The target is a winged helix-turn-helix transcriptional regulator.

Target sequence: MADLDRSRNLWPQIADDLRRRLRSGEWAPGERFPGTVALAAEYGTAQATTQKAVVALRAEGWLRLEVGQGNYVTDTPPDGA

Starting antibody Fv, numbered sequentially along each chain: VH: EVQLQESGAELMKPGASVKISCKATGYTFKDYIMEWIKQRPGHSLEWIGEIYMPSGRTYYNEKVKGKVTFTADASSNTAYMQLSSLTSEDSAVYYCARVNMLQTYWGQGTTLTVSS VL: DIELTQSPATLSVTPGDSVSLSCRASQSISSKLHWYQQKSHESPRLLIKYASKLESGIPSRFSGSGSGTDFTLSINSVETEDFGVYFCQQSFSLQKTFGGGTKLDIK

Modelled complex:
Amino acid sequence: MADLDRSRNLWPQIADDLRRRLRSGEWAPGERFPGTVALAAEYGTAQATTQKAVVALRAEGWLRLEVGQGNYVTDTPPDGA
Amino acid sequence: EVQLQESGAELMKPGASVKISCKATGYTFKDYIMEWIKQRPGHSLEWIGEIYMPSGRTYYNEKVKGKVTFTADASSNTAYMQLSSLTSEDSAVYYCARVNMLQTYWGQGTTLTVSS
Amino acid sequence: DIELTQSPATLSVTPGDSVSLSCRASQSISSKLHWYQQKSHESPRLLIKYASKLESGIPSRFSGSGSGTDFTLSINSVETEDFGVYFCQQSFSLQKTFGGGTKLDIK
């Protein structure tokens, strides 16, 4: 787990750590991604903070939302931008 | 055409330090992970750790903490691994590898020999 | 650390034989097990990702199966270019680990 700098805004740091974990192959394409409650527990932060990180990952193309089921890792990870 | 070109073979004495380089071409260096892997002759592959380029954060195998330091120079698209206080157990081939979801591109390996 | 135990250590076969290589994890790693081939004096090459997904460009005679702790790499009708060492690797945890390898030798 990444060391967070708690003197700075947490959600960009959490998003960055999640991008690293995604790139490292921790989750397969199409796999169910952890929910914001589980992520908040893992990073020691509020659910709203992890929700901001997850929203950013969706906007970047890492995750897709299946309404009523949660987030899933996309089949094609974003490249270079 | 992702390519990773590692520095040449090194012959070193015990107690010295060495810095192995890995020059990357064919992708956006600053957006990915660079991993380092050790393979002693006749042994398996051993994950040494990684540097996450967007933040510069480093993550090390606990067994090598204090032995190894990762750095990078984004202006030259080059990652570095420094090994300190060399012993004969550091004699191995060292690979860099660019990681994106899974390991897909490896350097050619750098052979390090540590002998008296 | 998650230990990966590969068996057998060496497997001697004739081209045309079909073989299976085993990798066992010390704890459940779901399907986050990947297979590499390494030929003499070369860097490793990814064959199978996530237990059973064949990497692009890898011949279909390679296949993978398993989940949890027990995983298998199968090679149907071994060809001469398949001789080398095969490693499993897990990505379930940050502390990535490799198995000890299975050497596939010509009989």
């Amino acid at each position: 787990m990444a060391d967070l700098d708690r003197s700075r805004n947490l959600w960009p740091q959490i998003a960055d750590d999640l991008r690293r974990r995604l790139r490292s192959g921790e989750w397969a394409p199409g796999e169910r991604f952890p929910g914001t409650v589980a992520l908040a527990a893992e990073y020691g932060t509020a659910q709203a903070t992890t929700q901001k990180a997850v929203v950013a990952l969706r906007a970047e193309g890492w995750l897709r939302l299946e309404v009523g089921q949660g987030n899933y890792v996309t089949d094609t990870p974003p490249d270079g931008a | 055409e992702v390519q990773l070109q590692e520095s040449g073979a090194e012959l070193m004495k015990p107690g010295a330090s060495v810095k192995i380089s890995c020059k990357a071409t064919g992708y956006t260096f600053k957006d990915y992970i660079m991993e380092w892997i050790k393979q002693r002759p006749g042994h398996s592959l051993e994950w040494i750790g990684e540097i996450y380029m967007p933040s510069g954060r480093t993550y090390y195998n606990e067994k090598v903490k204090g032995k190894v330091t990762f750095t990078a120079d984004a202006s030259s698209n080059t990652a570095y691994m420094q090994l300190s206080s060399l012993t004969s157990e550091d004699s191995a081939v060292y690979y860099c590898a660019r990681v994106n979801m899974l390991q897909t591109y490896w350097g050619q390996g750098t052979t390090l020999t540590v002998s008296s | 650390d998650i230990e990966l135990t590969q068996s057998p250590a060496t497997l001697s076969v004739t081209p045309g034989d079909s073989v299976s290589l085993s990798c066992r994890a010390s704890q459940s790693i779901s399907s986050k097990l990947h297979w590499y081939q390494q030929k003499s004096h070369e860097s490793p090459r990814l064959l199978i990702k996530y237990a059973s997904k064949l990497e692009s460009g890898i011949p279909s005679r390679f296949s993978g199966s398993g989940s949890g702790t027990d995983f298998t790499l199968s090679i149907n009708s071994v060809e001469t270019e398949d001789f080398g060492v095969y490693f499993c690797q897990q990505s379930f945890s940050l502390q990535k680990t490799f198995g000890g390898g299975t050497k596939l030798d010509i009989k």

Every structure and binding effect here is a computed prediction, and none has been measured.

## Mutant 1

Problem: With heavy-chain lysine in place of Glu50, tryptophan in place of Tyr52 and isoleucine in place of Asn100, does predicted binding go down?

Solution: Yes, sharply, and no reliable pose emerges. In the starting design, Glu50 forms a salt bridge with target Arg20, Tyr52 rests against target Asp16 and Arg20, and Asn100 hydrogen-bonds to target Arg23. Lysine would put a positive charge beside an arginine, a plausible problem, though any of the replacements could contribute.

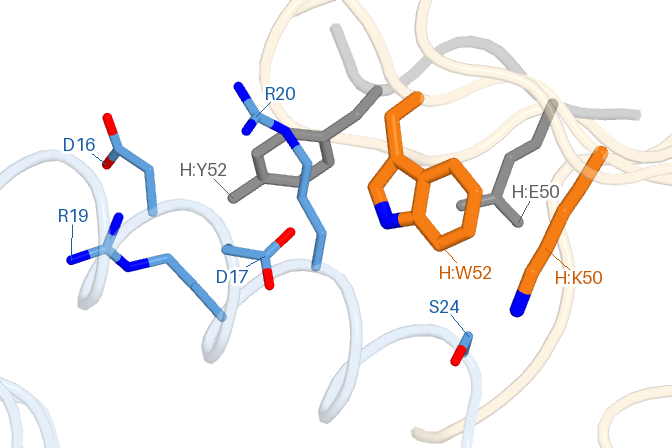
Heavy-chain Trp52 and Lys50 near target Asp16 and Arg20, with old side chains gray, new ones orange and target residues blue. Dashes in these pictures mark polar contacts in a single prediction; the text goes by what most predictions agree on, which may be fewer bonds.

## Mutant 2

Problem: Do heavy-chain serine in place of Phe29 and aspartate in place of Asn100, with light-chain glycine in place of Ser91, strengthen predicted binding?

Solution: Yes, they do, and this mutant becomes the incumbent. Asp100 turns a hydrogen bond with target Arg23 into a salt bridge, and heavy-chain Asp31 gains one to the same arginine. Ser29 grazes target Asp79 and Gly80, while Gly91 gives up a hydrogen bond to the backbone of target Gly25. Charge pairing may help, but the replacements share the credit.

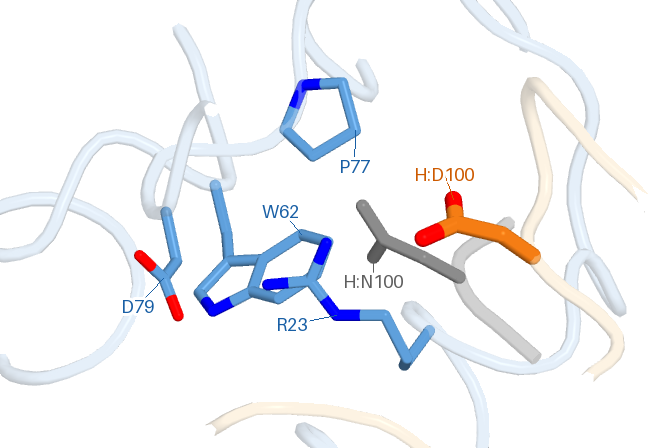
Heavy-chain aspartate in place of Asn100, beside target Arg23.

## Mutant 3

Problem: Judge heavy-chain phenylalanine in place of Ser29, isoleucine in place of Arg57 and asparagine in place of Asp100: does predicted binding drop?

Solution: No, it holds about steady, and the incumbent stays. Both salt bridges to target Arg23 go, as does Arg57's hydrogen bond to the backbone of target Asp3. New packing by heavy-chain Tyr32 and Leu102 may compensate. Reversing the replacements at 29 and 100 costs little here, which cautions against crediting Asp100 alone for the earlier gain.

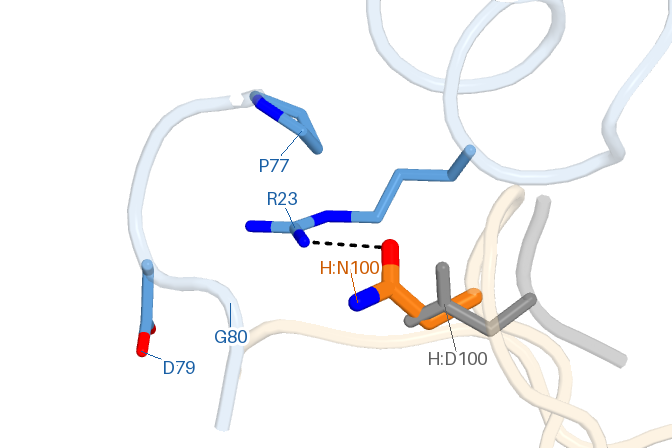
Heavy-chain asparagine in place of Asp100, beside target Arg23.

## Mutant 4

Problem: Would heavy-chain proline in place of Glu50 and glycine in place of Tyr52 be predicted to bind less well than the incumbent?

Solution: Yes, far less well, with no dependable pose. Proline cannot supply the salt bridge to target Arg20, and glycine has no ring to lay against target Asp16, Arg19 and Arg20. Both may also distort the binder's backbone.

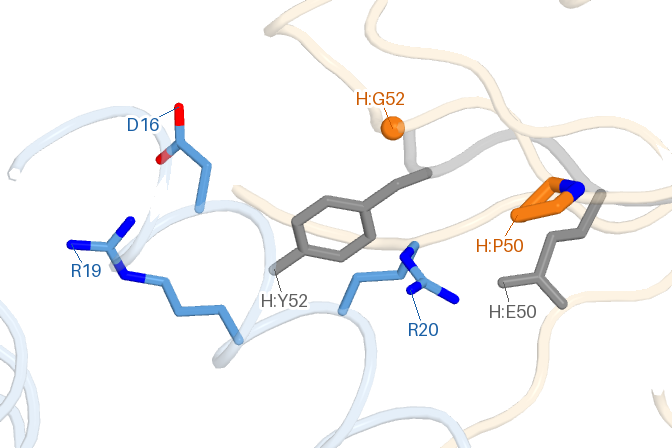
Heavy-chain Gly52 and Pro50 with target Asp16, Arg19 and Arg20.

## Mutant 5

Problem: Is predicted affinity lost or gained with heavy-chain asparagine in place of Ser29, tyrosine in place of Asp31 and methionine in place of Ser55?

Solution: It is lost. Tyr31 still leans on target Arg23, but without the salt bridge or backbone hydrogen bond. Met55 drops serine's hydrogen bond to target Asp16. Asn29 makes the same glancing contacts as serine, so the missing polar bonds are the likelier cause.

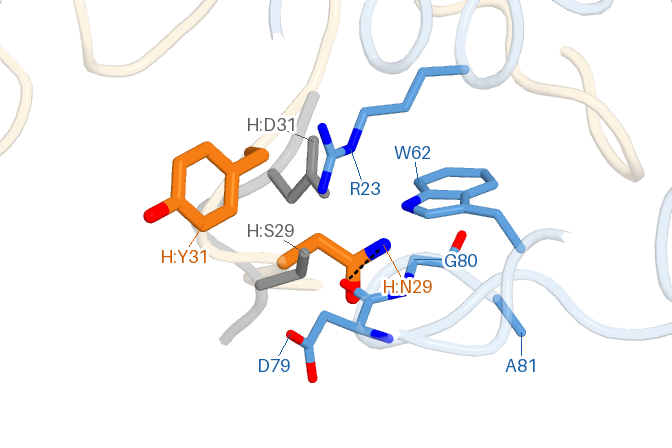
Heavy-chain Tyr31 and Asn29 with target Arg23, Asp79 and Gly80.

## Mutant 6

Problem: Do heavy-chain glutamate in place of Ile33 and asparagine in place of Ser55, with light-chain phenylalanine in place of Tyr50, weaken or strengthen the modelled association?

Solution: They weaken it greatly. Glu33 gains a salt bridge to target Arg23 but surrenders packing against target Arg20, Arg23 and Ser24. Asn55 loses the bond to target Asp16. Phe50 keeps its packing but, lacking a hydroxyl, cannot bond to the backbone of target Gly25. The extra charge pair apparently cannot cover these losses.

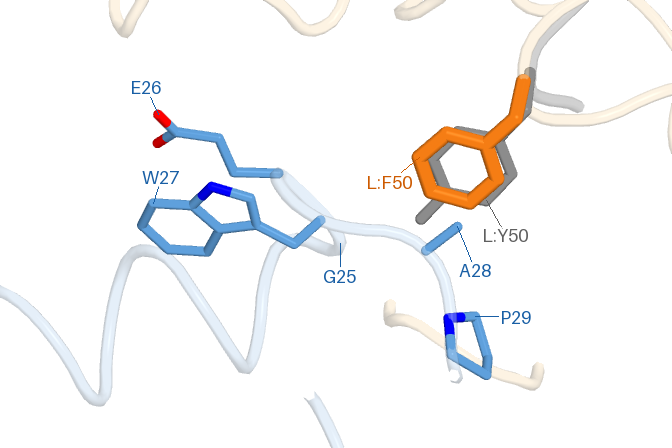
Light-chain phenylalanine in place of Tyr50, beside target Gly25, Trp27 and Ala28.

## Mutant 7

Problem: After heavy-chain leucine in place of Tyr59, plus light-chain glycine in place of Tyr50 and valine in place of Leu94, does predicted binding fall?

Solution: Yes, steeply, and the pose becomes uncertain. Tyr59 hydrogen-bonds to target Asp17 and Arg20 in the incumbent, and Tyr50 lies against target Gly25, Trp27 and Ala28. Leu94 only skims the target, so removing the tyrosines probably matters more.

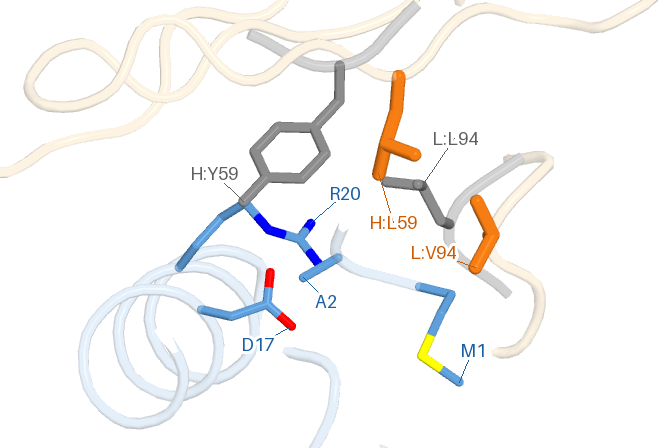
Heavy-chain Leu59 and light-chain Val94 with target Met1, Ala2, Asp17 and Arg20.

## Mutant 8

Problem: Does heavy-chain tyrosine in place of Leu102 strengthen predicted binding?

Solution: No, it gets weaker. Leucine touches target Pro77, whereas tyrosine also reaches target Pro29 and hydrogen-bonds to the backbone of target Thr74, Asp75 and Thr76. Heavy-chain Tyr59 slips off target Ala2, but the contacts do not really explain the decline. A larger footprint need not be a better one.

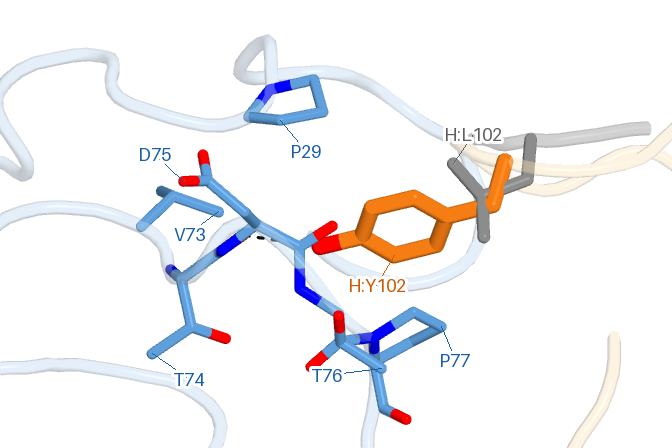
Heavy-chain tyrosine in place of Leu102, near target Pro29 and Thr74 through Pro77.

## Mutant 9

Problem: Judge heavy-chain glutamate in place of Asp31 and phenylalanine in place of Tyr59, with light-chain leucine in place of Lys32: does modelled binding drop?

Solution: Yes, by a wide margin. Heavy-chain Glu31 preserves the bonds to target Arg23, but Phe59 loses its hydrogen bonds to target Asp17 and Arg20. Leu32 forfeits a salt bridge to target Glu31 and a hydrogen bond to the backbone of target Glu26. Heavy-chain Arg57 also moves near the like-charged target Arg20. Stripping polar groups from these charged patches is the likely cost.

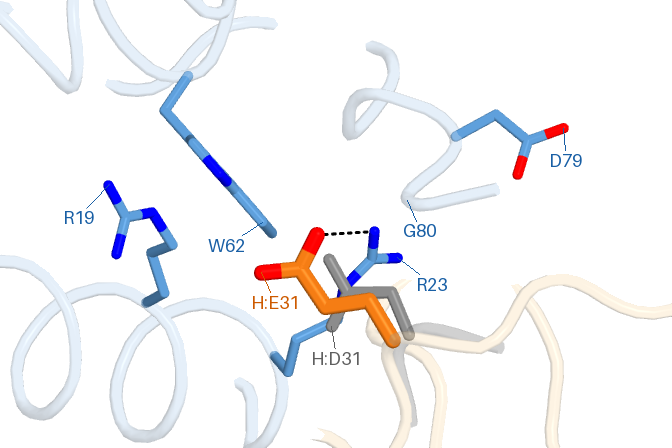
Heavy-chain glutamate in place of Asp31, near target Arg23 and Gly80.

## Mutant 10

Problem: Would heavy-chain glycine in place of Asp31 be expected to bind less well than the incumbent?

Solution: Yes, less well. The backbone hydrogen bond to target Arg23 survives, but the salt bridge and packing vanish. Heavy-chain Tyr52 and Ser55 also let go of target Asp16. This lone replacement shows that the side chain matters, perhaps both for its charge and for steadying its neighbors.

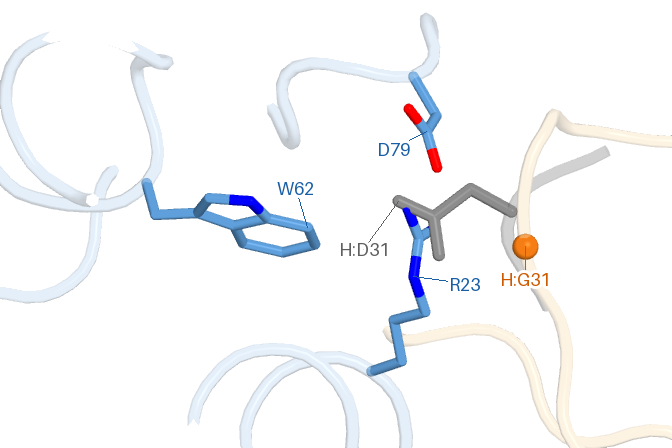
Heavy-chain glycine in place of Asp31, beside target Arg23.

## Mutant 11

Problem: Do heavy-chain leucine in place of Ser29, asparagine in place of Glu50 and tyrosine in place of Arg57 lose or gain predicted affinity?

Solution: They lose a great deal. Neutral Asn50 makes no lasting contact where glutamate pairs with target Arg20. Tyr57 trades the bond to target Asp3 for packing on target Ala2 and Arg20, and Leu29 remains peripheral. The lost salt bridge is the leading suspect, since every mutant lacking Glu50 so far fares badly.

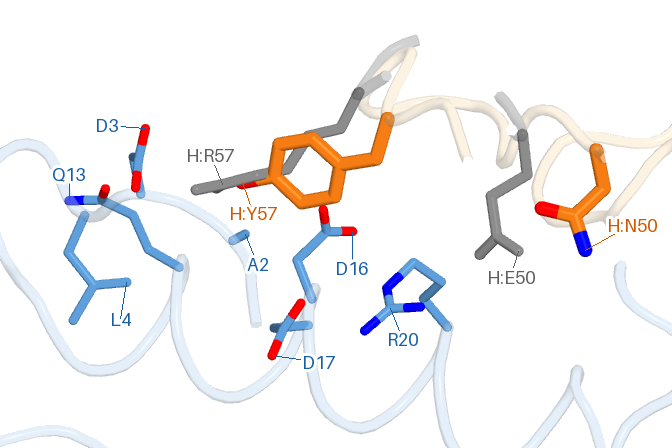
Heavy-chain Tyr57 and Asn50 with target Ala2, Asp3 and Arg20.

## Mutant 12

Problem: Does heavy-chain valine in place of Ile33 weaken or strengthen the modelled association?

Solution: It strengthens it, making this the incumbent. Valine, one carbon smaller, still packs against target Arg20, Arg23 and Ser24. Heavy-chain Glu35 and Glu50 now hydrogen-bond to target Ser24, although heavy-chain Tyr59 loses its bonds to target Asp17 and Arg20. The smaller side chain may let the target helix settle closer.

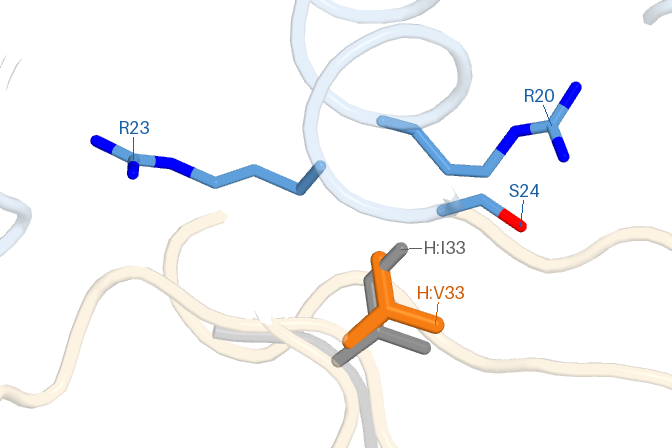
Heavy-chain valine in place of Ile33, against target Arg20, Arg23 and Ser24.

## Mutant 13

Problem: With heavy-chain leucine in place of both Tyr52 and Arg57, and asparagine in place of Asp100, does predicted binding go down?

Solution: Yes, a long way. Leu52 keeps only target Arg20, abandoning target Asp16 and Arg19. Leu57 loses contact, including a salt bridge to target Asp16, and Asn100 merely brushes target Arg23. The new bonds to target Ser24 disappear too. Mutant 3 tolerates similar changes at 57 and 100, which points toward Tyr52.

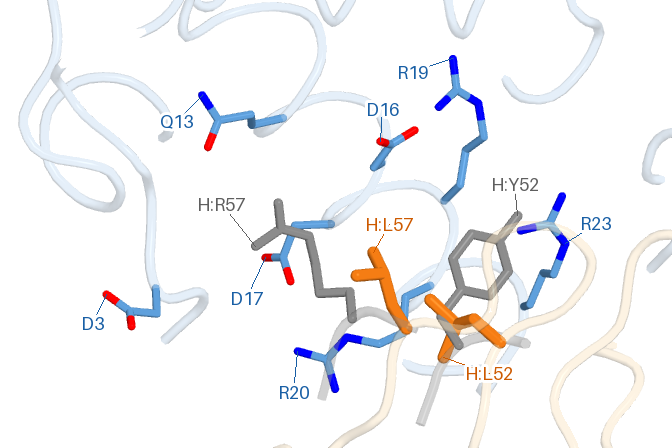
Heavy-chain Leu57 and Leu52 with target Asp16, Arg19 and Arg20.

## Mutant 14

Problem: Do light-chain lysine in place of Ser31 and serine in place of Leu94 strengthen predicted binding?

Solution: Yes, and the pair is carried forward. Ser94 exchanges leucine's packing on target Arg21 for a hydrogen bond to target Glu26, a natural partner for a hydroxyl. Position 31 makes no persistent contact before or after. Ser94 offers the visible explanation, though a longer-range effect of lysine's charge remains possible.

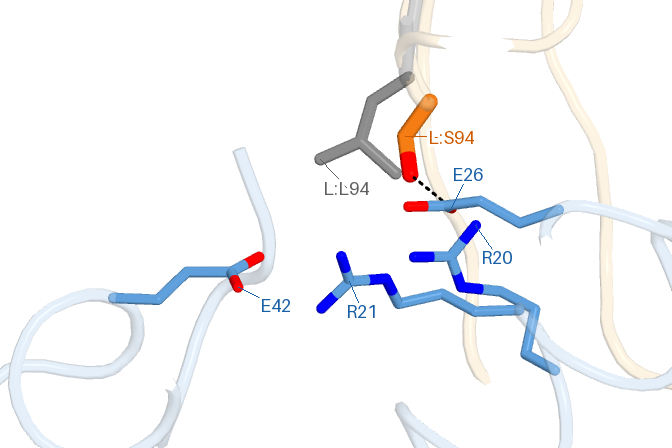
Light-chain serine in place of Leu94, near target Arg21 and Glu26.

## Mutant 15

Problem: Judge heavy-chain asparagine in place of Ser29: does predicted binding drop?

Solution: No, it stays about level, and serine remains. In the incumbent, Ser29 nestles against target Gly80 and hydrogen-bonds to its backbone, while asparagine only grazes target Asp79. This contact with the target's tail seems to contribute little.

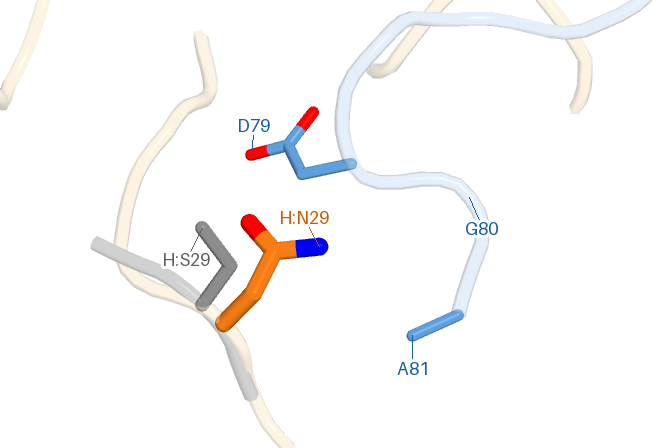
Heavy-chain asparagine in place of Ser29, near target Asp79 and Gly80.

## Mutant 16

Problem: Would heavy-chain leucine in place of Arg57 be predicted to bind less well than the incumbent?

Solution: No, about as well, so arginine stays. The salt bridge to target Asp16 and hydrogen bond to target Asp3 give way to packing across target Ala2, Asp16, Asp17 and Arg20. Those bonds appear dispensable.

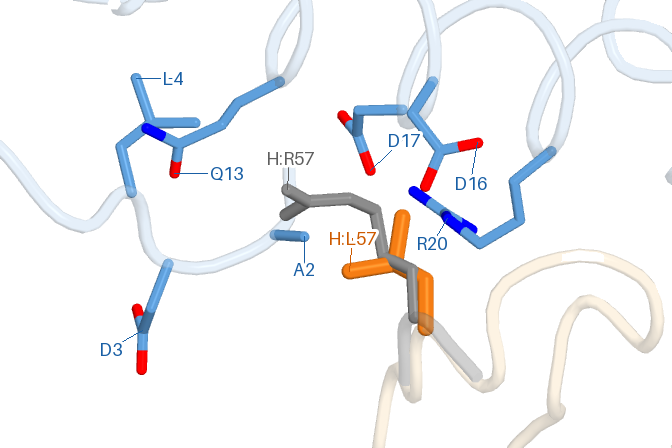
Heavy-chain leucine in place of Arg57, near target Ala2, Asp16, Asp17 and Arg20.

## What this target wants

Mutant 14 is the best design, with a confidently modelled interface and far better predicted binding than the start. It carries forward heavy-chain Ser29, Val33 and Asp100, and light-chain Lys31, Gly91 and Ser94.

Final sequence: VH: EVQLQESGAELMKPGASVKISCKATGYTSKDYVMEWIKQRPGHSLEWIGEIYMPSGRTYYNEKVKGKVTFTADASSNTAYMQLSSLTSEDSAVYYCARVDMLQTYWGQGTTLTVSS VL: DIELTQSPATLSVTPGDSVSLSCRASQSISKKLHWYQQKSHESPRLLIKYASKLESGIPSRFSGSGSGTDFTLSINSVETEDFGVYFCQQGFSSQKTFGGGTKLDIK

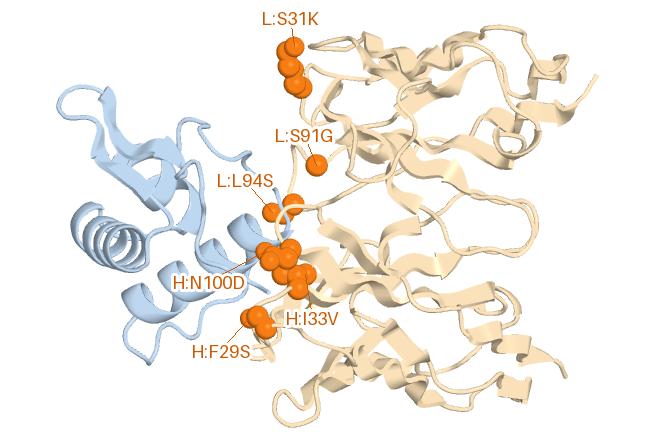
The final complex, with the target pale blue, the binder pale orange and side chains that differ from the start as orange spheres.

The predictions favor a heavy chain that cradles the target helix bearing Arg20, Arg23 and Ser24. That means acids facing the arginines (Glu50 and Asp31, less certainly Asp100), a small hydrophobic Val33, tyrosines at 52 and 59, and Ser55 to meet target Asp16. On the light chain, they favor hydrogen-bond donors for the following target loop: Lys32, Tyr50 and Ser94. Only heavy-chain Asp31 and Val33 among these have support from single replacements.

Heavy-chain positions 29 and 57 tolerate some variety. The predictions argue against removing the acid at heavy-chain 31 or 50, trading away the interface tyrosines, or putting tyrosine at heavy-chain 102 for its extra contacts.